Target, an N-acetyltransferase domain-containing protein from Actinomycetota: MNVVLREATPADLDAVVEVFLACWRGSYAAVLPQSLVASISDERAVEMWTRALGSARGHTVVADDGERILGLTRWEVSGAAGQVHSLYVSPVAQGSGLGTRLLDHAEDAFVQQRVTSATLWVFAANGPSVGFYRSRGWRPDGATRVEPEFGQPELRLRKDLREGEPG

Starting design, an 87-residue helical minibinder: SLSSEEEEEIRAKFKKVVKEINAIYAQLMLQVYEEDNEESKELEKRYKALFKILIAIQDLAQTDPKTALKKAKILKKVFEKLLKARQ

Predicted complex (target, then binder):
């Protein structure tokens, strides 16, 4: 499978929404209340991703195999701090290592922009995602939240990206 | 046969109880993920099983908020006891 990671364009909107909804209505539905899952309609997802793709503050990168978008990540940099906002892999591409490739891409961009510390939020109930991020060196930093939009508990994970001296 | 006003009050109380349970669950799971040992993995299974009960109660609340509120109050006491045991 020849998969290229590239910046999303407005032409990718429908494909990005499709990947997001497949993840949201699939694996997220297994760990979140049904009413929350249903609250993100097709129209709401389009609005969310139109805003994300139009934002000057961040970058959306898609995994493109030449026929379809198989995954995406969205992240931003503010000074020496980075934040991963989104990481979604289409169900048809799960287990292929694509999640690692997308996350590595964001982390490489953080290092290139001299980010020293990066964070992300993950639902506390989403053990598989916590496990994935931990296997990539992300660790809970003690912060928790419940956003009004979702009403579900989240944990902040952090990764130290500072270069060390050779020992 | 709940009036509109009675249902609104029950749903508001339910939302408050759920928010309280969610806050406790976040604290418990933070400790589980920070410790990451065999004991914490066993606690994780227990906390997640109880959290699935909350998920089911939230789904019930869509059609029977009065019963959901009663069940949520009982579950909150369980979560409060678990948090106290970890302090």
């Amino acid at each position: 499978m020849n998969v290229v990671l590239r910046e999303a364009t407005p032409a990718d909107l429908d494909a990005v929404v499709e990947v997001f909804l497949a993840c949201w209505r699939g694996s997220y539905a297994a760990v979140l209340p049904q009413s929350l899952v249903a609250s993100i309609s097709d129209e709401r997802a389009v609005e969310m991703w139109t805003r994300a793709l139009g934002s000057a503050r961040g970058h959306t990168v898609v995994a493109d195999d030449g026929e379809r978008i198989l995954g995406l990540t969205r992240w931003e940099v503010s000074g020496a701090a980075g934040q991963v906002h989104s990481l979604y892999v289409s169900p048809v591409a799960q287990g292929s290592g694509l999640g690692t490739r997308l996350l590595d891409h964001a982390e490489d961009a953080f290092v290139q922009q001299r980010v020293t510390s990066a964070t992300l939020w993950v639902f506390a109930a989403n053990g598989p995602s916590v496990g994935f991020y931990r296997s990539r060196g992300w660790r809970p930093d003690g912060a928790t939240r419940v956003e009004p939009e979702f009403g579900q508990p989240e944990l902040r994970l952090r990764k130290d990206l500072r270069e060390g001296e050779p020992g | 046969s709940l009036s509109s006003e009675e249902e609104e009050e029950i749903r508001a109380k339910f939302k408050k109880v759920v928010k309280e349970i969610n806050a406790i669950y976040a604290q418990l799971m933070l400790q589980v993920y920070e410790e990451d040992n065999e004991e914490s993995k066993e606690l994780e299974k227990r906390y997640k099983a109880l959290f699935k009960i909350l998920i089911a109660i939230q789904d019930l609340a869509q059609t029977d908020p009065k019963t959901a509120l009663k069940k949520a109050k009982i579950l909150k006491k369980v979560f409060e006891k678990l948090l106290k045991a970890r302090q």

The site on the target comprised a stretch from A30 to S35, a mostly nonpolar surface around A124, A125, V146 and P153, and a neighbouring patch formed by V130, R134, P140 and L155. All structures and effects described here came from computational prediction, not measurement, and real binding may differ.

In the starting model, binder helix 1 met the target through N22, Y25, A26, M29, L30 and Y33, and D36 in the following loop formed a salt bridge with target R134. On binder helix 2, F51 lay against target A125 and P153, while I55, Q58, D59 and Q62 followed the target from V31 to S35. Each candidate carried mutations in the binder and was compared with the reference, the best design up to that point.

The first candidate, Y25->F/Q27->K/I55->K, was predicted to strengthen binding greatly. Binder F25 kept the tyrosine's contacts with target A124 and A125 and added P153, a nonpolar setting that plausibly suited a ring without a hydroxyl. Binder K27 only grazed target T144, and K55 stayed against target L32 and P33 but gave up V31. Elsewhere, binder K19 and N22 reached target V146, and binder A26 reached target P153. Helix 1 seemed better seated, although no single mutation could be credited. All three were carried forward in the new reference.

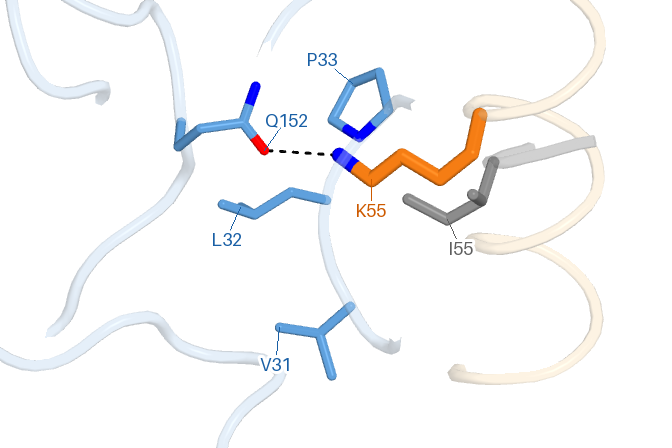
Binder mutation I55->K, with the old side chain in gray, the new one in orange, and target V31, L32, P33 and Q152 in blue. The close-ups each come from a single predicted structure, whose polar contacts are dashed; the text goes by what most predictions agree on, which may be fewer bonds.

With F25->Y/K55->F/Q62->K, computed binding went down sharply. The restored binder Y25 touched target A124 and P153 but not A125, binder F55 traded target L32 for Q152, and binder K62 lost the glutamine's contact with target S35. The hydrogen bond from binder N22 to the backbone of target G151 also disappeared. The losses were spread over both helices and could not be assigned to one mutation.

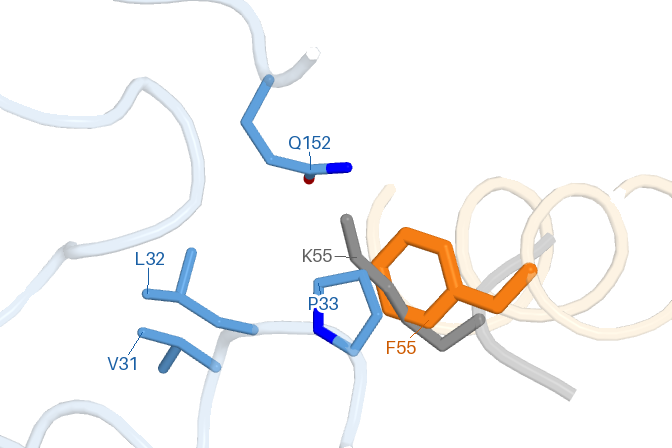
Binder mutation K55->F beside target V31, L32, P33 and Q152.

E34->Q was predicted to be neutral. Binder E34 had only brushed target P140 and G142, and the glutamine rested against P140. Since the two side chains are similar in size, the result suggested that the negative charge mattered little at this edge of the interface. The reference kept E34.

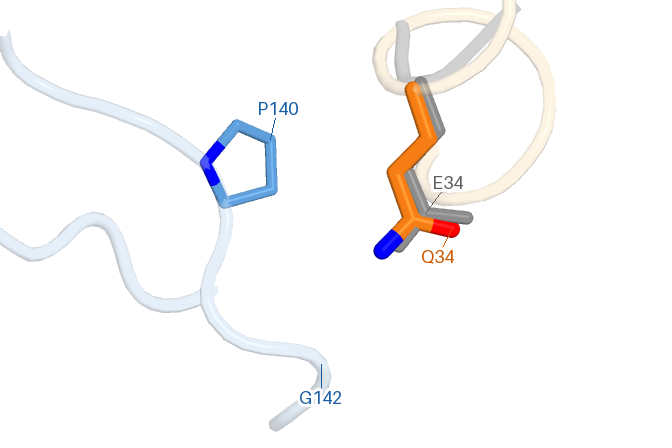
Binder mutation E34->Q with target P140 and G142.

K48->L was expected to reduce affinity. Binder K48 had both leaned on target A125 and hydrogen-bonded to its backbone. Leucine preserved the packing, but its side chain has no hydrogen-bond donor, which probably accounted for part of the cost. Binder K19 also lost contact with target V146, and the candidate was dropped.

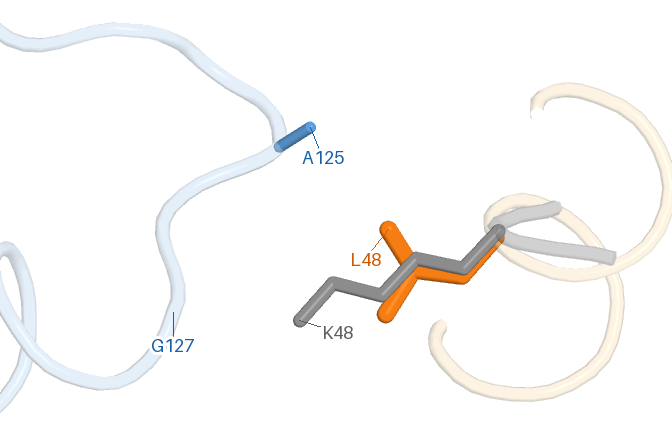
Binder mutation K48->L near target A125 and G127.

The combination D36->E/D59->N/Q62->H was predicted to be strongly deleterious. Binder E36 maintained the salt bridge with target R134 despite its extra length. Binder D59, however, had hydrogen-bonded to the backbone of target Q34 and S35, with binder Q62 also resting on S35, and neither replacement held a lasting contact. Binder K55 slipped off target L32 as well. The pattern pointed to a loosened end of helix 2, though it did not separate the mutations.

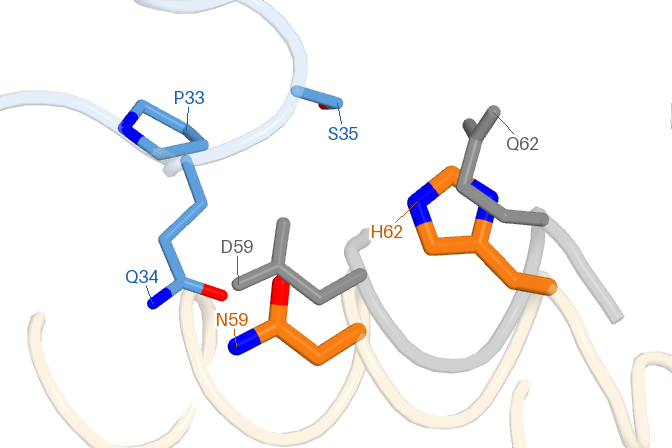
Binder mutations D59->N/Q62->H with target P33, Q34 and S35.

Computed binding was essentially unchanged by E44->K/F51->W/K55->V. Binder W51 kept the phenylalanine's contacts with target A125 and P153, and its larger ring extended to V31. The shorter binder V55 held target P33 but not L32. Binder K44 lost a marginal contact with target G127, and binder K48 no longer packed against target A125. Gains and losses may have cancelled, so tryptophan and valine appeared tolerable at least in this combination. None of the mutations was kept.

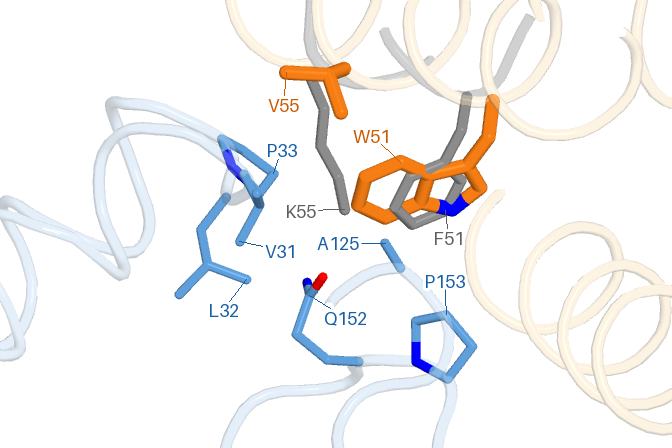
Binder mutations F51->W/K55->V among target V31, L32, P33, A125, Q152 and P153.

M29->L/L30->Y/Y33->W was predicted to weaken binding severely. The binder could not be placed reliably on the target, leaving only the old contacts to interpret. Binder M29 had touched target A124, and binder L30 had covered target P140, G142 and T144. Binder Y33 had fitted against target G127, V130 and L155 while hydrogen-bonding to the backbone of A124 and G127. Larger rings on adjacent helical turns may have overcrowded this surface, and tryptophan also lacks the tyrosine hydroxyl.

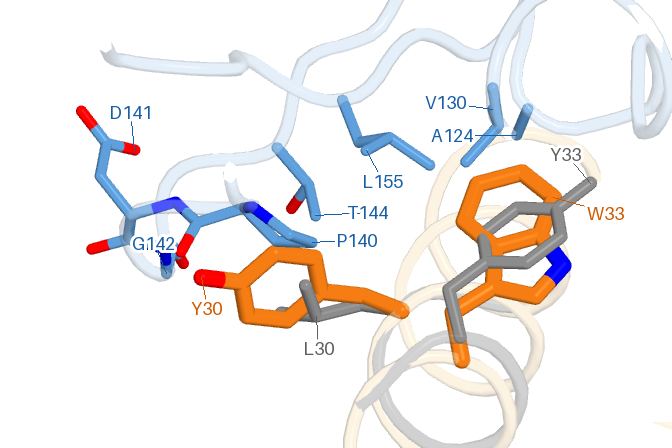
Binder mutations L30->Y/Y33->W, with the candidate overlaid on the reference pose, near target A124, V130, P140, G142, T144 and L155.

On its own, Y33->N was expected to reduce affinity greatly. Binder N33 made a hydrogen bond to target R134, but the packing against target G127, V130 and L155 was gone, along with the bonds to the A124 and G127 backbone. Asparagine was presumably too short to fill the ring's space or reach as far as the hydroxyl. Further along the helix, binder K19, N22 and A26 also lost contacts, suggesting that the tyrosine helped to hold all of helix 1 in place.

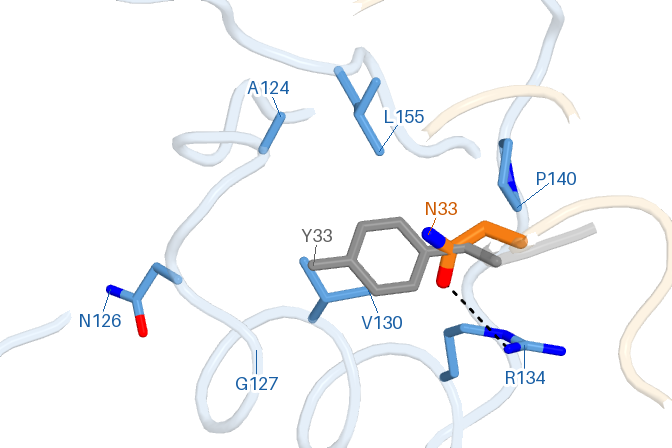
Binder mutation Y33->N with target A124, G127, V130, R134 and L155.

For E7->D/R46->E/K77->A, computed binding fell steeply. None of these binder positions had a persistent target contact before or after mutation. Binder K19 and A26 came away from target V146 and P153, respectively, but the contacts did not explain so large an effect. Reduced helix stability or the shift toward negative charge remained untested possibilities.

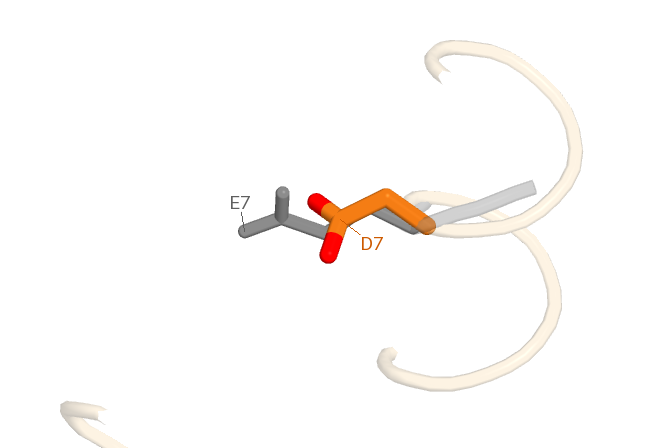
Binder mutation E7->D, with the old binder overlaid on the new pose and no target residue near enough to draw.

D59->N, this time alone, was predicted to be strongly deleterious. Binder N59 again failed to keep the hydrogen bonds to the backbone of target Q34 and S35, and binder F51 lost target A125, among other shifts. A carboxylate is a good partner for backbone NH groups exposed at the start of a helix, where Q34 and S35 lay, and a neutral amide was probably a poor substitute. This mutation could therefore have been enough to explain the earlier result for D36->E/D59->N/Q62->H.

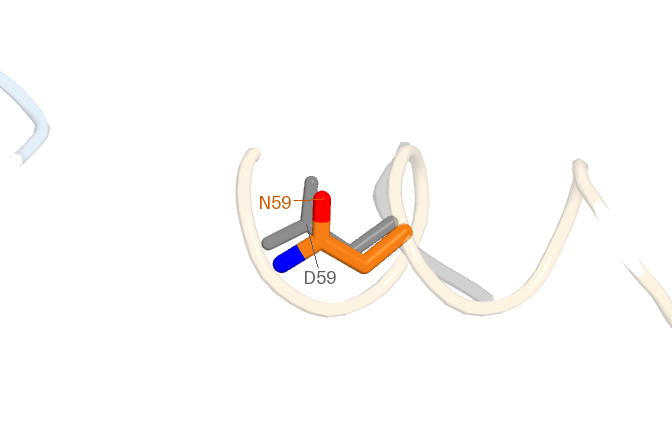
Binder mutation D59->N, with the old binder superimposed on the new pose and no target residue within drawing range.

E34->G was predicted to weaken binding by a wide margin. Directly, it removed only a light touch on target P140 and G142, but the salt bridge from binder D36 to target R134 also broke, and binder K19 and N22 left target V146. Because glutamine had been tolerated here, loss of charge was an unlikely cause. Glycine's flexibility more likely destabilized the end of helix 1, directly beside binder Y33.

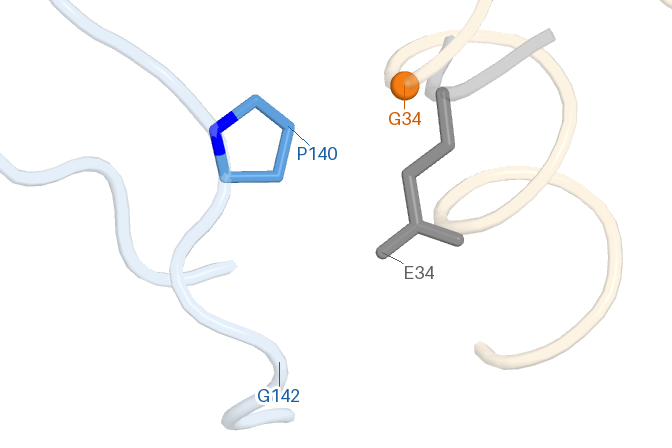
Binder mutation E34->G beside target P140 and G142.

From N22->R, a large loss of affinity was expected, and no dependable bound arrangement emerged. Binder N22 had sat against target V146 and P153 while hydrogen-bonding to the backbone of G151. That close fit apparently suited a short polar side chain and left too little room for a long, charged arginine.

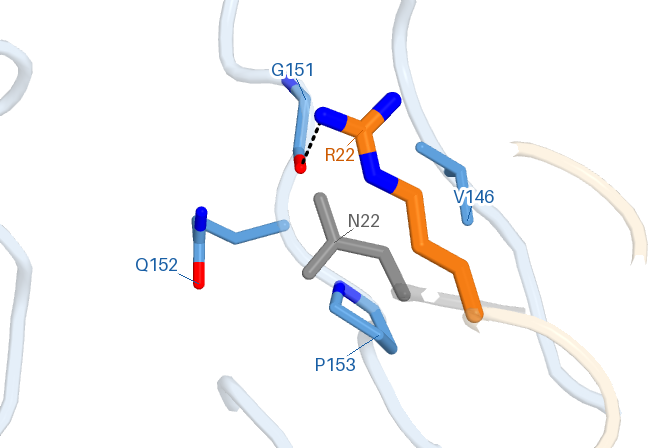
Binder mutation N22->R with target V146, G151, Q152 and P153.

The candidate F25->M/L30->V/Y33->I was predicted to be highly deleterious. Binder M25 retained the phenylalanine's partners, but the smaller binder V30 kept only target P140. Binder I33 lay against target V130, R134 and P140, without the tyrosine's hydrogen bonds or its contacts with G127 and L155. New interactions on helix 2, including a salt bridge from binder E44 to target R134, did not compensate. Loss of the tyrosine was a likely contributor, though it was not isolated here.

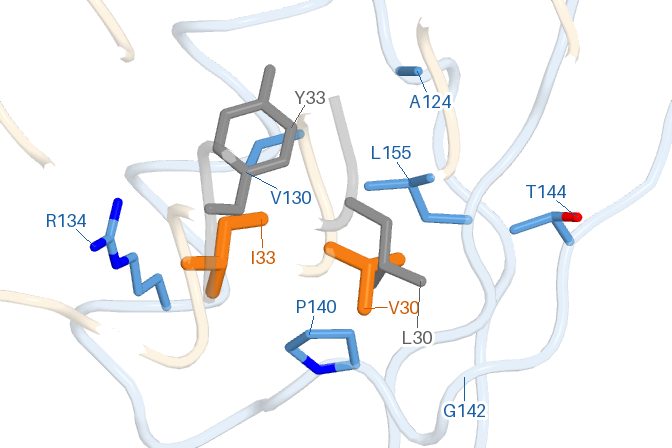
Binder mutations L30->V/Y33->I with target A124, V130, R134, P140, G142, T144 and L155.

K19->Q/Y33->G/E34->G sent computed binding far down. The position of the binder became too uncertain for new contacts to be read. The candidate removed the binder Y33 ring and placed consecutive glycines in the helix, one of which had already been costly alone. Any effect of replacing binder K19, which had touched target V146, could not be distinguished.

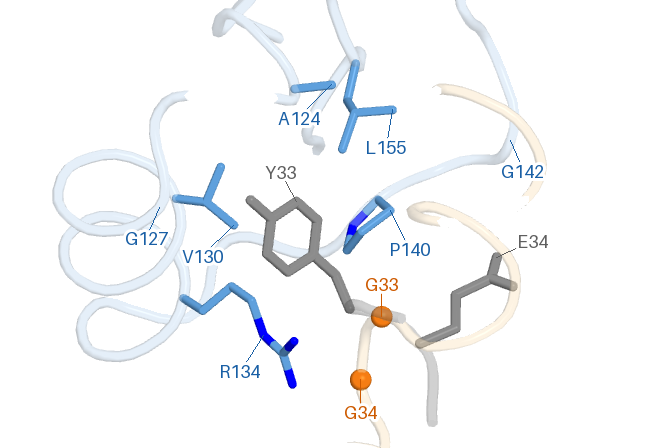
Binder mutations Y33->G/E34->G near target A124, G127, V130, R134, P140, G142 and L155.

K19->Y was expected to enhance affinity. Binder Y19 rested on target V146, as the lysine had, and gained no new partner. The lysine's contact had vanished in many earlier candidates, so a broad, rigid ring may have covered the nonpolar valine more steadily than a flexible, charged chain. The mutation was carried forward, and this candidate became the reference.

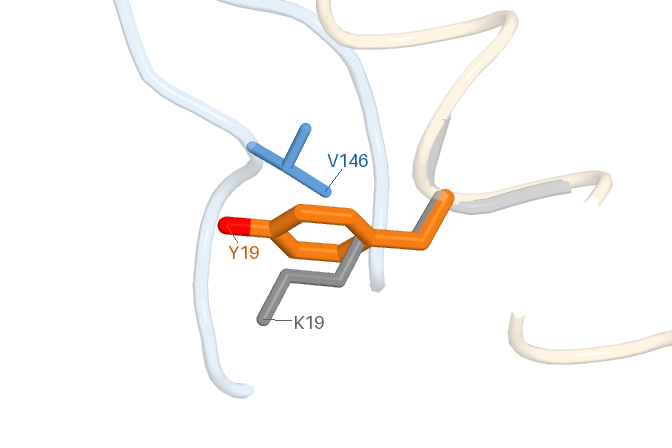
Binder mutation K19->Y beside target V146.

With Y33->D, computed binding dropped heavily, and the model gave no trustworthy placement of the binder. Aspartate would have put a short, charged group where the ring had met nonpolar target V130 and L155, probably out of reach of the backbone of A124 and G127.

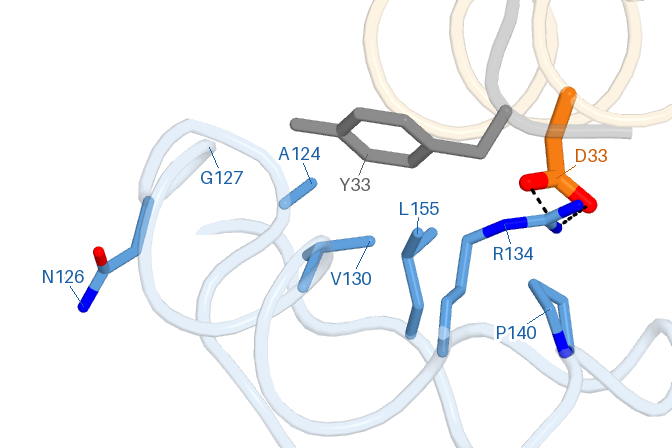
Binder mutation Y33->D among target A124, G127, V130, R134 and L155.

I10->V/D36->E/F51->H was predicted to weaken binding. Binder position 10 stayed clear of the target, and binder E36 again preserved the salt bridge with target R134. Binder H51 kept target P153 but lost A125, while binder A26 and K55 parted from target P153 and V31, respectively. The smaller, more polar histidine ring was a plausible cause, although the other mutations could not be excluded.

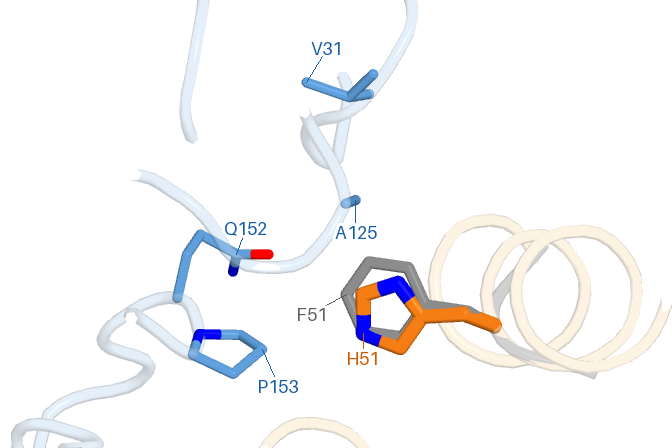
Binder mutation F51->H with target V31, A125, Q152 and P153.

The best design overall carried K19->Y/Y25->F/Q27->K/I55->K and was predicted to bind far more strongly than the starting design, with a confidently modelled interface.

Final design: SLSSEEEEEIRAKFKKVVYEINAIFAKLMLQVYEEDNEESKELEKRYKALFKILKAIQDLAQTDPKTALKKAKILKKVFEKLLKARQ

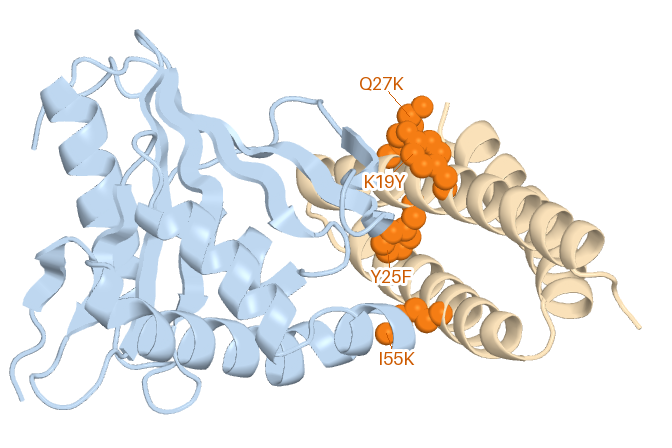
The whole final complex, with the target in pale blue, the binder in pale orange and the side chains that differ from the start as orange spheres.

The predictions favored a binder whose helix 1 was anchored by tyrosine at position 33, with its ring against target V130 and L155 and hydrogen bonds to the backbone of A124 and G127. Along that helix they favored tyrosine at 19 over target V146, a compact asparagine at 22 beside target G151, and nonpolar F25, A26, M29 and L30 across the surface from target A124 and P153 to P140, although those four were never varied alone. Either acidic residue at binder position 36 could pair with target R134.

On binder helix 2, the preferred residues were lysine at 48, as a donor to the target A125 backbone, and a large hydrophobic ring at 51, with lysine or, in one combination, valine accepted at 55. Aspartate at 59 was strongly favored over asparagine, even though its bonds to target Q34 and S35 were not among the final model's contacts. The predictions argued against replacing binder Y33, placing arginine at 22 or introducing glycine near the end of helix 1, and against assuming that positions away from the interface were free to change.